Scientist: The target is a bacterial polymerase beta nucleotidyltransferase domain-containing protein.

Target sequence: MAAETVLDQAPTRDLVLPQLRAVLPRILAGRPVLAAYLYGSVAEGYARPDSDVDVALVLTADHGLSPYQRMLMELGIAAEIEDDCGLREVDVRSIDDAPLMAQGMVITEGLLLYQRDEIARADYEILTRKRYFDFQPVARMMRDAYFKHMGRVPV

Starting minibinder: MSKKYFLHLLDEDGETLEVEEVSESQLKYFIRAAAADSDELIIEFTEDGEPLSGVAENPTKSSGRISRFFNDDPISAIEVEDEDGNLVLRVRPR

Predicted starting complex, target first:
Amino acid sequence: MAAETVLDQAPTRDLVLPQLRAVLPRILAGRPVLAAYLYGSVAEGYARPDSDVDVALVLTADHGLSPYQRMLMELGIAAEIEDDCGLREVDVRSIDDAPLMAQGMVITEGLLLYQRDEIARADYEILTRKRYFDFQPVARMMRDAYFKHMGRVPV
Amino acid sequence: MSKKYFLHLLDEDGETLEVEEVSESQLKYFIRAAAADSDELIIEFTEDGEPLSGVAENPTKSSGRISRFFNDDPISAIEVEDEDGNLVLRVRPR
Repeated sequence: MAAETVLDQAPTRDLVLPQLRAVLPRILAGRPVLAAYLYGSVAEGYARPDSDVDVALVLTADHGLSPYQRMLMELGIAAEIEDDCGLREVDVRSIDDAPLMAQGMVITEGLLLYQRDEIARADYEILTRKRYFDFQPVARMMRDAYFKHMGRVPV
Repeated sequence: MSKKYFLHLLDEDGETLEVEEVSESQLKYFIRAAAADSDELIIEFTEDGEPLSGVAENPTKSSGRISRFFNDDPISAIEVEDEDGNLVLRVRPR
């Protein structure tokens, strides 16, 4: 009987989520991280064996990190996750500079892994979700105009 | 006590703009990120330091995470030194 290893199987949500939730409080302690989310194919249930485990960070407003310091912190967090969980392809990115659509997708479609302060995390999500959904009516109007000219014939 | 390394971000004159202390595990992830950008970067190991041979693995996908530091800034290299100041590794644009 050939043994299956974690390296040969997809990093499924049921495998990854509890591992990340268990380790991130210690890993993120002392770092300027407000919250962390699992997102991407693992969070959505589409993980393949070669899928990255995608972790988004929301940083505190006064984090004070240069772009270089931020990049190295992200890599350090990924390294600690691999060390503690055995997950090999971990991608950690702060999303503070990401487009609003990306931030909105993470907080809407992603799974919360960690929060430093529930109130501050909730405030971030409320504001970001409001900004994200304010954009949605424009996208909906564009889609509605398109369907107005398509197949409503058979009523 | 785990090994530590120092990653120097260098300007065009070879002067350190920023330096960060990293663990060996963190350095492994930096090397992976640099290798993922290998179409745009040269990664040089030195014989005078403790080389990280076998740490650079084939990348799965280019990210631009490291190579972007060479695009718009006058950055010449990122150099890795060990605790004794020996150059271990250098990353620079092709």

Colleague: Structures and binding changes here are all computed predictions, not laboratory measurements.

Scientist: The first trial changes the binder's Glu20 to Leu in strand 2 and Arg32 to Tyr in helix 1. What happens?

Colleague: Computed binding drops sharply, with no reliable pose. Glu20 hydrogen-bonded to target Gln69, and Arg32 formed a salt bridge with target Glu82. Leucine cannot make that hydrogen bond, nor tyrosine that bridge, so either could be responsible.

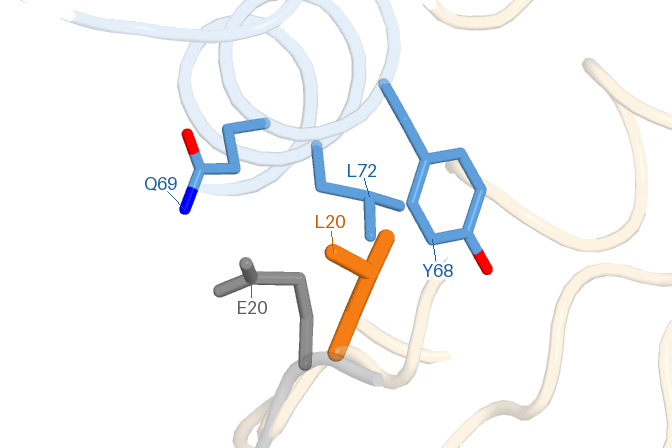
Binder Glu20 to Leu, overlaid on the earlier pose, with the old side chain gray, the new orange, and target Tyr68, Gln69 and Leu72 blue. Here and below, any dashes link polar atoms that lie close in one sampled model; a bond that most other predictions lack is treated as absent in the text.

Scientist: What about Tyr29 to Trp, in helix 1?

Colleague: It is predicted to bind far more weakly, and its placement is uncertain. Tyrosine lay against target Leu75, Ala78 and Ala79 and hydrogen-bonded to Glu82. Tryptophan may be too bulky there.

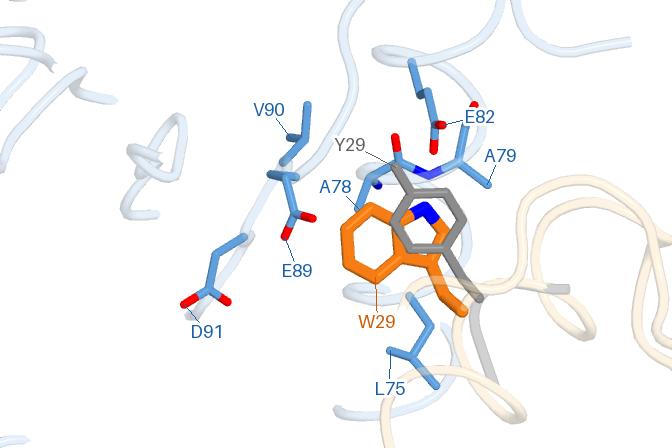
Tyr29 to Trp near target Leu75, Ala79 and Glu82.

Scientist: And Leu7 to Asn in strand 1, with Lys28 to Tyr in helix 1?

Colleague: The pair is far inferior by the score, with no dependable pose. Leu7 packed against target Leu72, and Lys28 paired with target Glu82. Losing either the hydrophobic contact or the charge could matter.

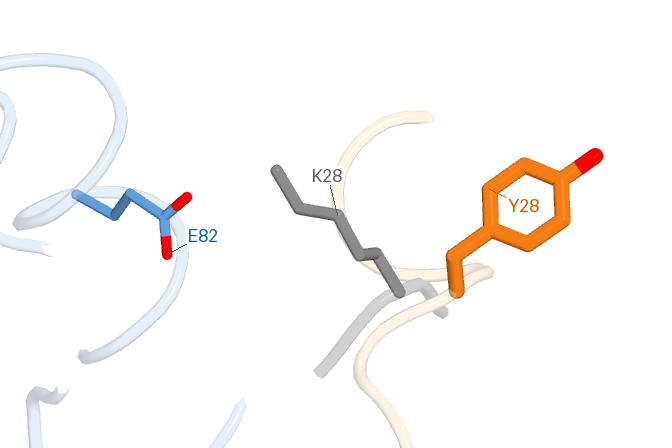
Lys28 to Tyr on the earlier pose, near target Glu82.

Scientist: Ser25 to Ala, also in helix 1?

Colleague: That is predicted to boost binding, and becomes the current lead. Serine hydrogen-bonded to target Asp83, while alanine only grazes Asp83 and Ala79. The contacts don't explain the gain, though alanine generally favors helices.

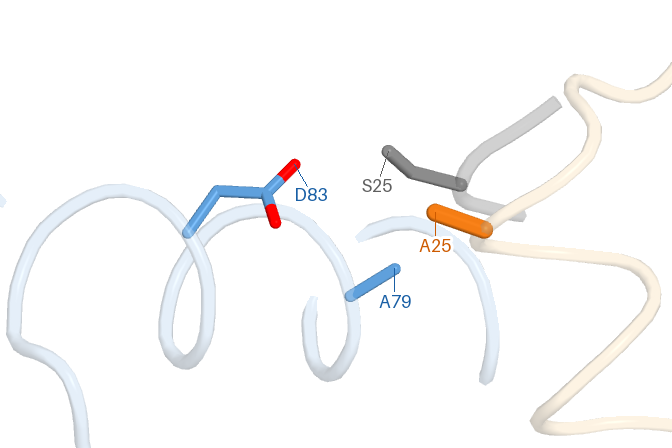
Ser25 to Ala beside target Ala79 and Asp83.

Scientist: How does Glu18 to Asp fare, in strand 2?

Colleague: Computed binding falls steeply, and no convincing pose emerges. Glutamate hydrogen-bonded to target Ser66 and rested against Tyr68. Aspartate keeps the charge but is shorter, so reach may matter.

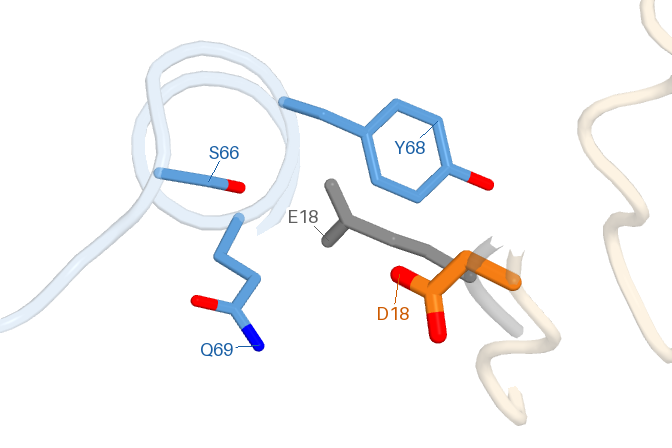
Glu18 to Asp near target Ser66, Tyr68 and Gln69.

Scientist: Suppose Tyr29 to Trp comes with Arg65 to Lys, in a loop?

Colleague: That variant is predicted to bind much more weakly, without a trustworthy pose. Arg65 bridged target Glu74 and Asp91 and hydrogen-bonded to the Val92 backbone. Lysine offers fewer hydrogen-bond donors, but tryptophan was already damaging alone, so lysine's effect is unclear.

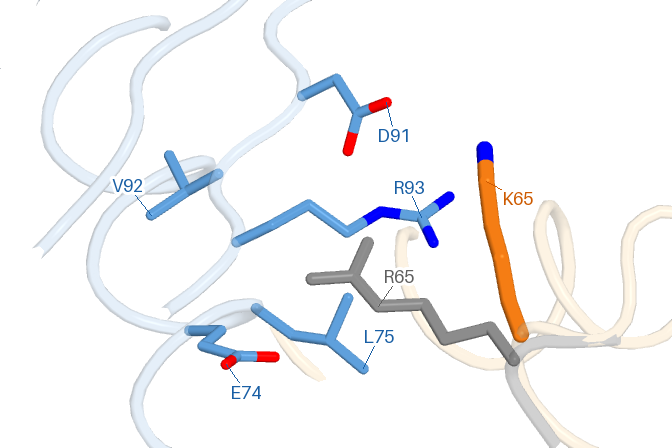
Arg65 to Lys on the earlier pose, near target Glu74, Asp91 and Val92.

Scientist: What of His8 to Asn in strand 1, with Tyr29 to Lys?

Colleague: Computed binding goes up, and both join Ala25 in the current lead. Lys29 retains packing against target Leu75 and Ala79, forms salt bridges with Glu82 and Glu89, and hydrogen-bonds to the Val90 backbone. Binder Arg32 also gains a bridge to target Glu89. Position 8 only brushes target Tyr68 either way. A positive charge plausibly suits this acidic patch, though neither mutation is isolated.

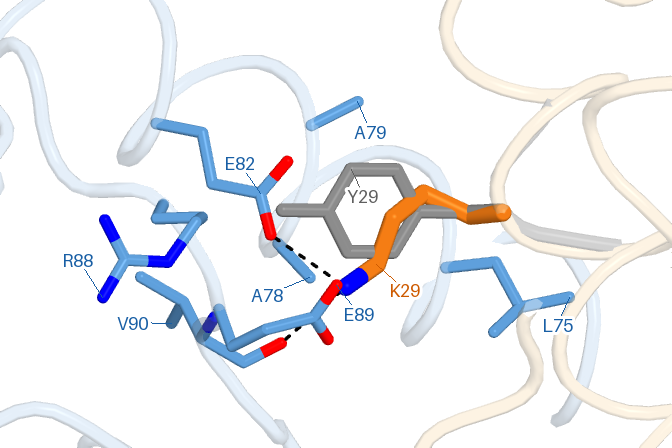
Tyr29 to Lys among target Leu75, Glu82, Glu89 and Val90.

Scientist: Then Glu20 to Leu with Lys29 to Arg?

Colleague: Together they are predicted to diminish binding greatly, leaving the pose unresolved. Arginine preserves the charge facing target Glu82 and Glu89 but is bulkier. Leucine again cannot hydrogen-bond to target Gln69, so arginine may not be at fault.

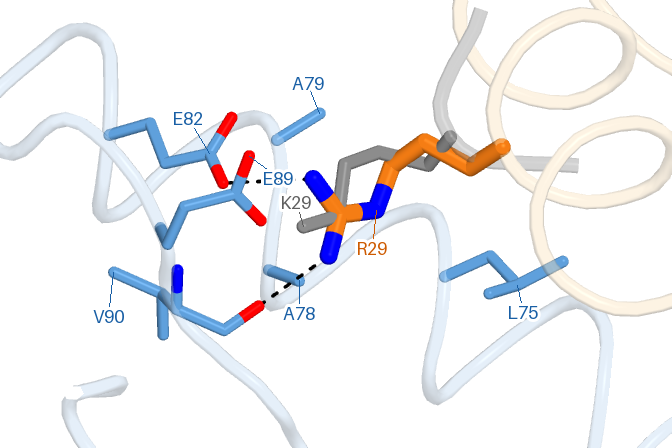
Lys29 to Arg near target Glu82, Glu89 and Val90.

Scientist: And Glu20 to Ile with Ala25 to Met?

Colleague: By the score, that is far inferior. Ile20 still touches target Tyr68, Gln69 and Leu72 but loses the Gln69 hydrogen bond, while Met25 settles against target Ala79. Binder Leu7 loses its backbone hydrogen bond to target Tyr68, although binder Asp73 gains a bond to that tyrosine. Every replacement of Glu20 so far points to its polar tip mattering, but each has a companion mutation.

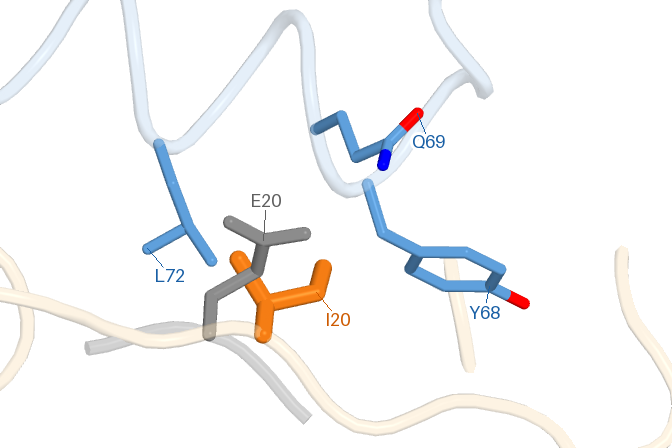
Glu20 to Ile beside target Tyr68, Gln69 and Leu72.

Scientist: What does Glu18 to Ala do?

Colleague: Computed binding goes down. Alanine loses the hydrogen bond to target Ser66 and scarcely reaches Tyr68, which also loses contact with binder Ile78. Both shorter replacements suggest that glutamate's length matters, though the contacts don't explain why aspartate fares worse.

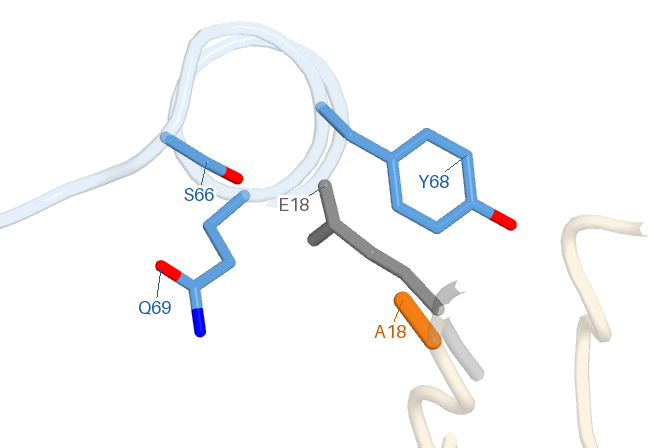
Glu18 to Ala near target Ser66 and Tyr68.

Scientist: Leu7 to Ile, together with Arg32 to Lys?

Colleague: This pair is predicted to bind more weakly. Lys32 maintains the bridge to target Glu89. Ile7 keeps the backbone bond to target Tyr68 but no longer packs against Leu72, and binder Ile78 slips off target Tyr68. Altered packing seems the likelier cause.

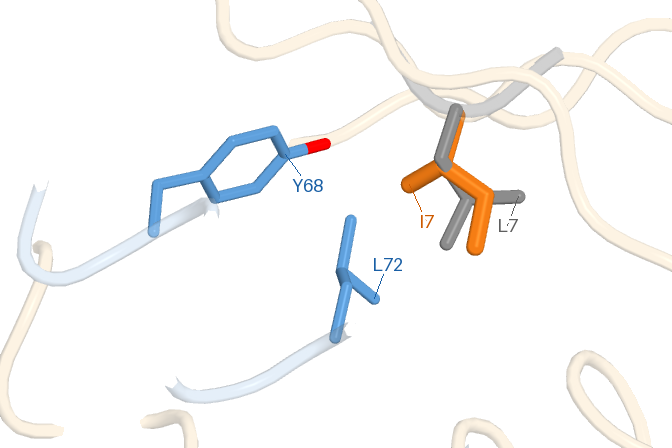
Leu7 to Ile beside target Tyr68 and Leu72.

Scientist: How about Ile78 to Glu, in strand 4?

Colleague: Computed binding plunges, and the binder cannot be reliably placed. Isoleucine packed against target Tyr68, where a charged group is probably costly to bury.

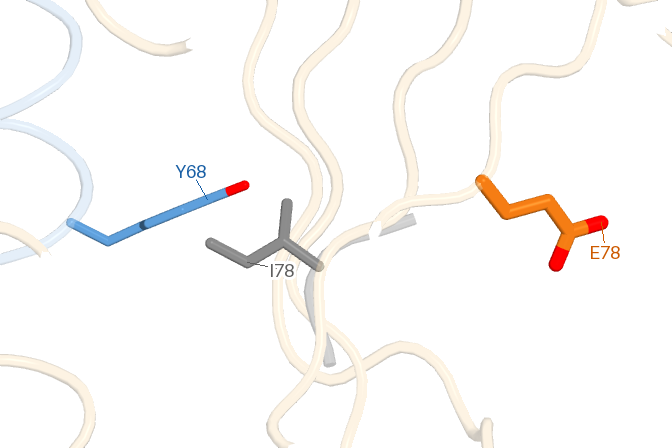
Ile78 to Glu on the earlier pose, near target Tyr68.

Scientist: And Leu9 to Asp, in strand 1?

Colleague: It is predicted to diminish binding severely, with no credible pose. Leucine also lay against target Tyr68, and a short, charged side chain is presumably a poor partner for that ring.

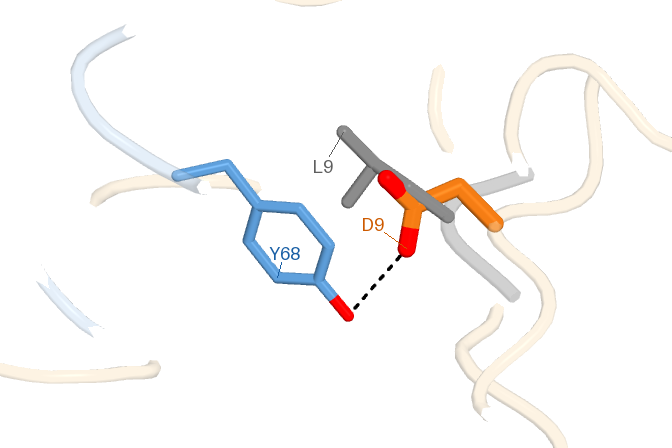
Leu9 to Asp near target Tyr68.

Scientist: What about Leu9 to Met with Arg65 to Ile?

Colleague: The score rates it far inferior, and the pose is uncertain. Methionine stays hydrophobic, but isoleucine cannot reproduce arginine's bridges to target Glu74 and Asp91. That loss is a plausible cause, though methionine may contribute.

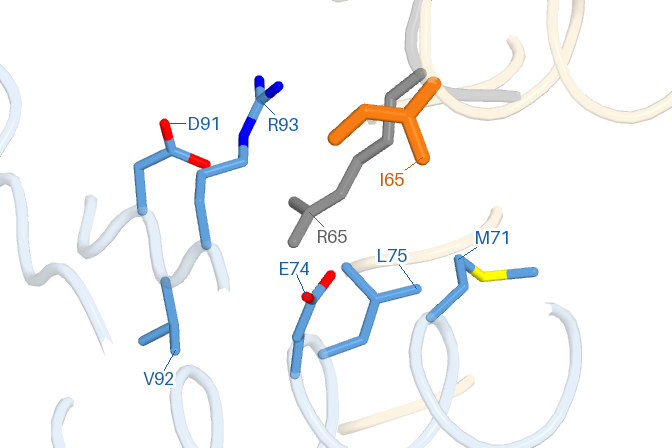
Arg65 to Ile on the earlier pose, near target Glu74, Asp91 and Arg93.

Scientist: Phe30 to Leu in helix 1, with Lys61 to Leu in a loop?

Colleague: Much weaker binding is predicted, again with no firm pose. Phe30 covered target Met71 and Leu75, and Lys61 paired with target Asp52. Either the smaller hydrophobic surface or the missing charge could account for it.

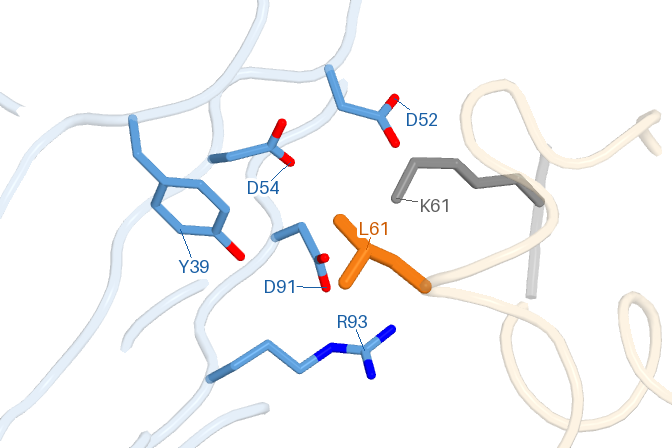
Lys61 to Leu on the earlier pose, near target Asp52.

Scientist: And Gln26 to Thr in helix 1, with Thr60 to Ala in a loop?

Colleague: That is predicted to bind more tightly and becomes the current lead. Thr26 still packs against target Leu75 and Gly76 but lacks glutamine's hydrogen bond to the Leu72 backbone. Thr60 only skimmed target Glu89, and alanine makes no consistent contact. These contacts don't explain the improvement, and neither mutation can be credited alone.

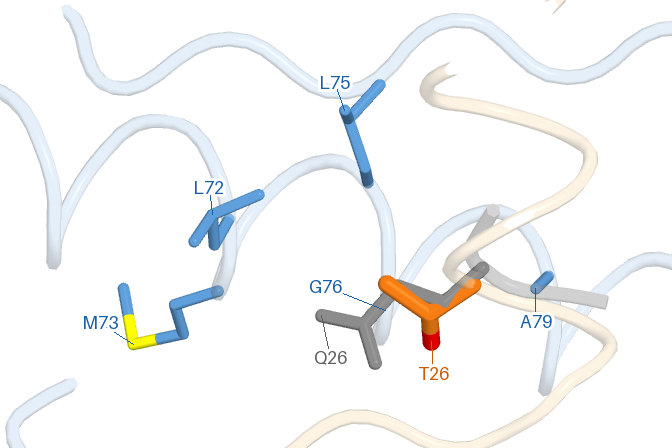
Gln26 to Thr beside target Leu72, Leu75 and Gly76.

Scientist: Which design is best overall?

Colleague: That one, carrying His8 to Asn, Ser25 to Ala, Gln26 to Thr, Tyr29 to Lys and Thr60 to Ala. Its modelled interface is confident, and it is predicted to bind far more tightly than the start.

Final sequence: MSKKYFLNLLDEDGETLEVEEVSEATLKKFIRAAAADSDELIIEFTEDGEPLSGVAENPAKSSGRISRFFNDDPISAIEVEDEDGNLVLRVRPR

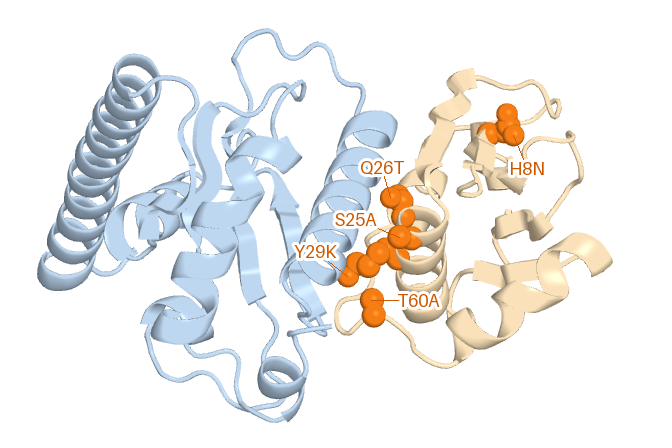
The final complex, with the target pale blue, the binder pale orange and side chains that differ from the start as orange spheres.

Scientist: So what does this target want from a binder?

Colleague: The predictions favor hydrophobic cover for the target helix bearing Tyr68, Met71, Leu72 and Leu75, supplied by binder Leu7, Leu9, Phe30, Ile66, Phe69 and Ile78. Alongside, binder Glu18 and Glu20 provide long polar side chains that reach target Ser66 and Gln69.

They also favor positive charges facing the target's acids: binder Lys29 and Arg32 toward target Glu82 and Glu89, and binder Arg65 toward target Glu74 and Asp91. Small residues suit binder positions 25 and 26, where the original hydrogen bonds appear dispensable.

They disfavor acids at binder positions 9 and 78, shortening Glu18, and tryptophan at 29. Hydrophobic replacements for Glu20 or Arg65 also look unfavorable, though that evidence comes only from paired mutations.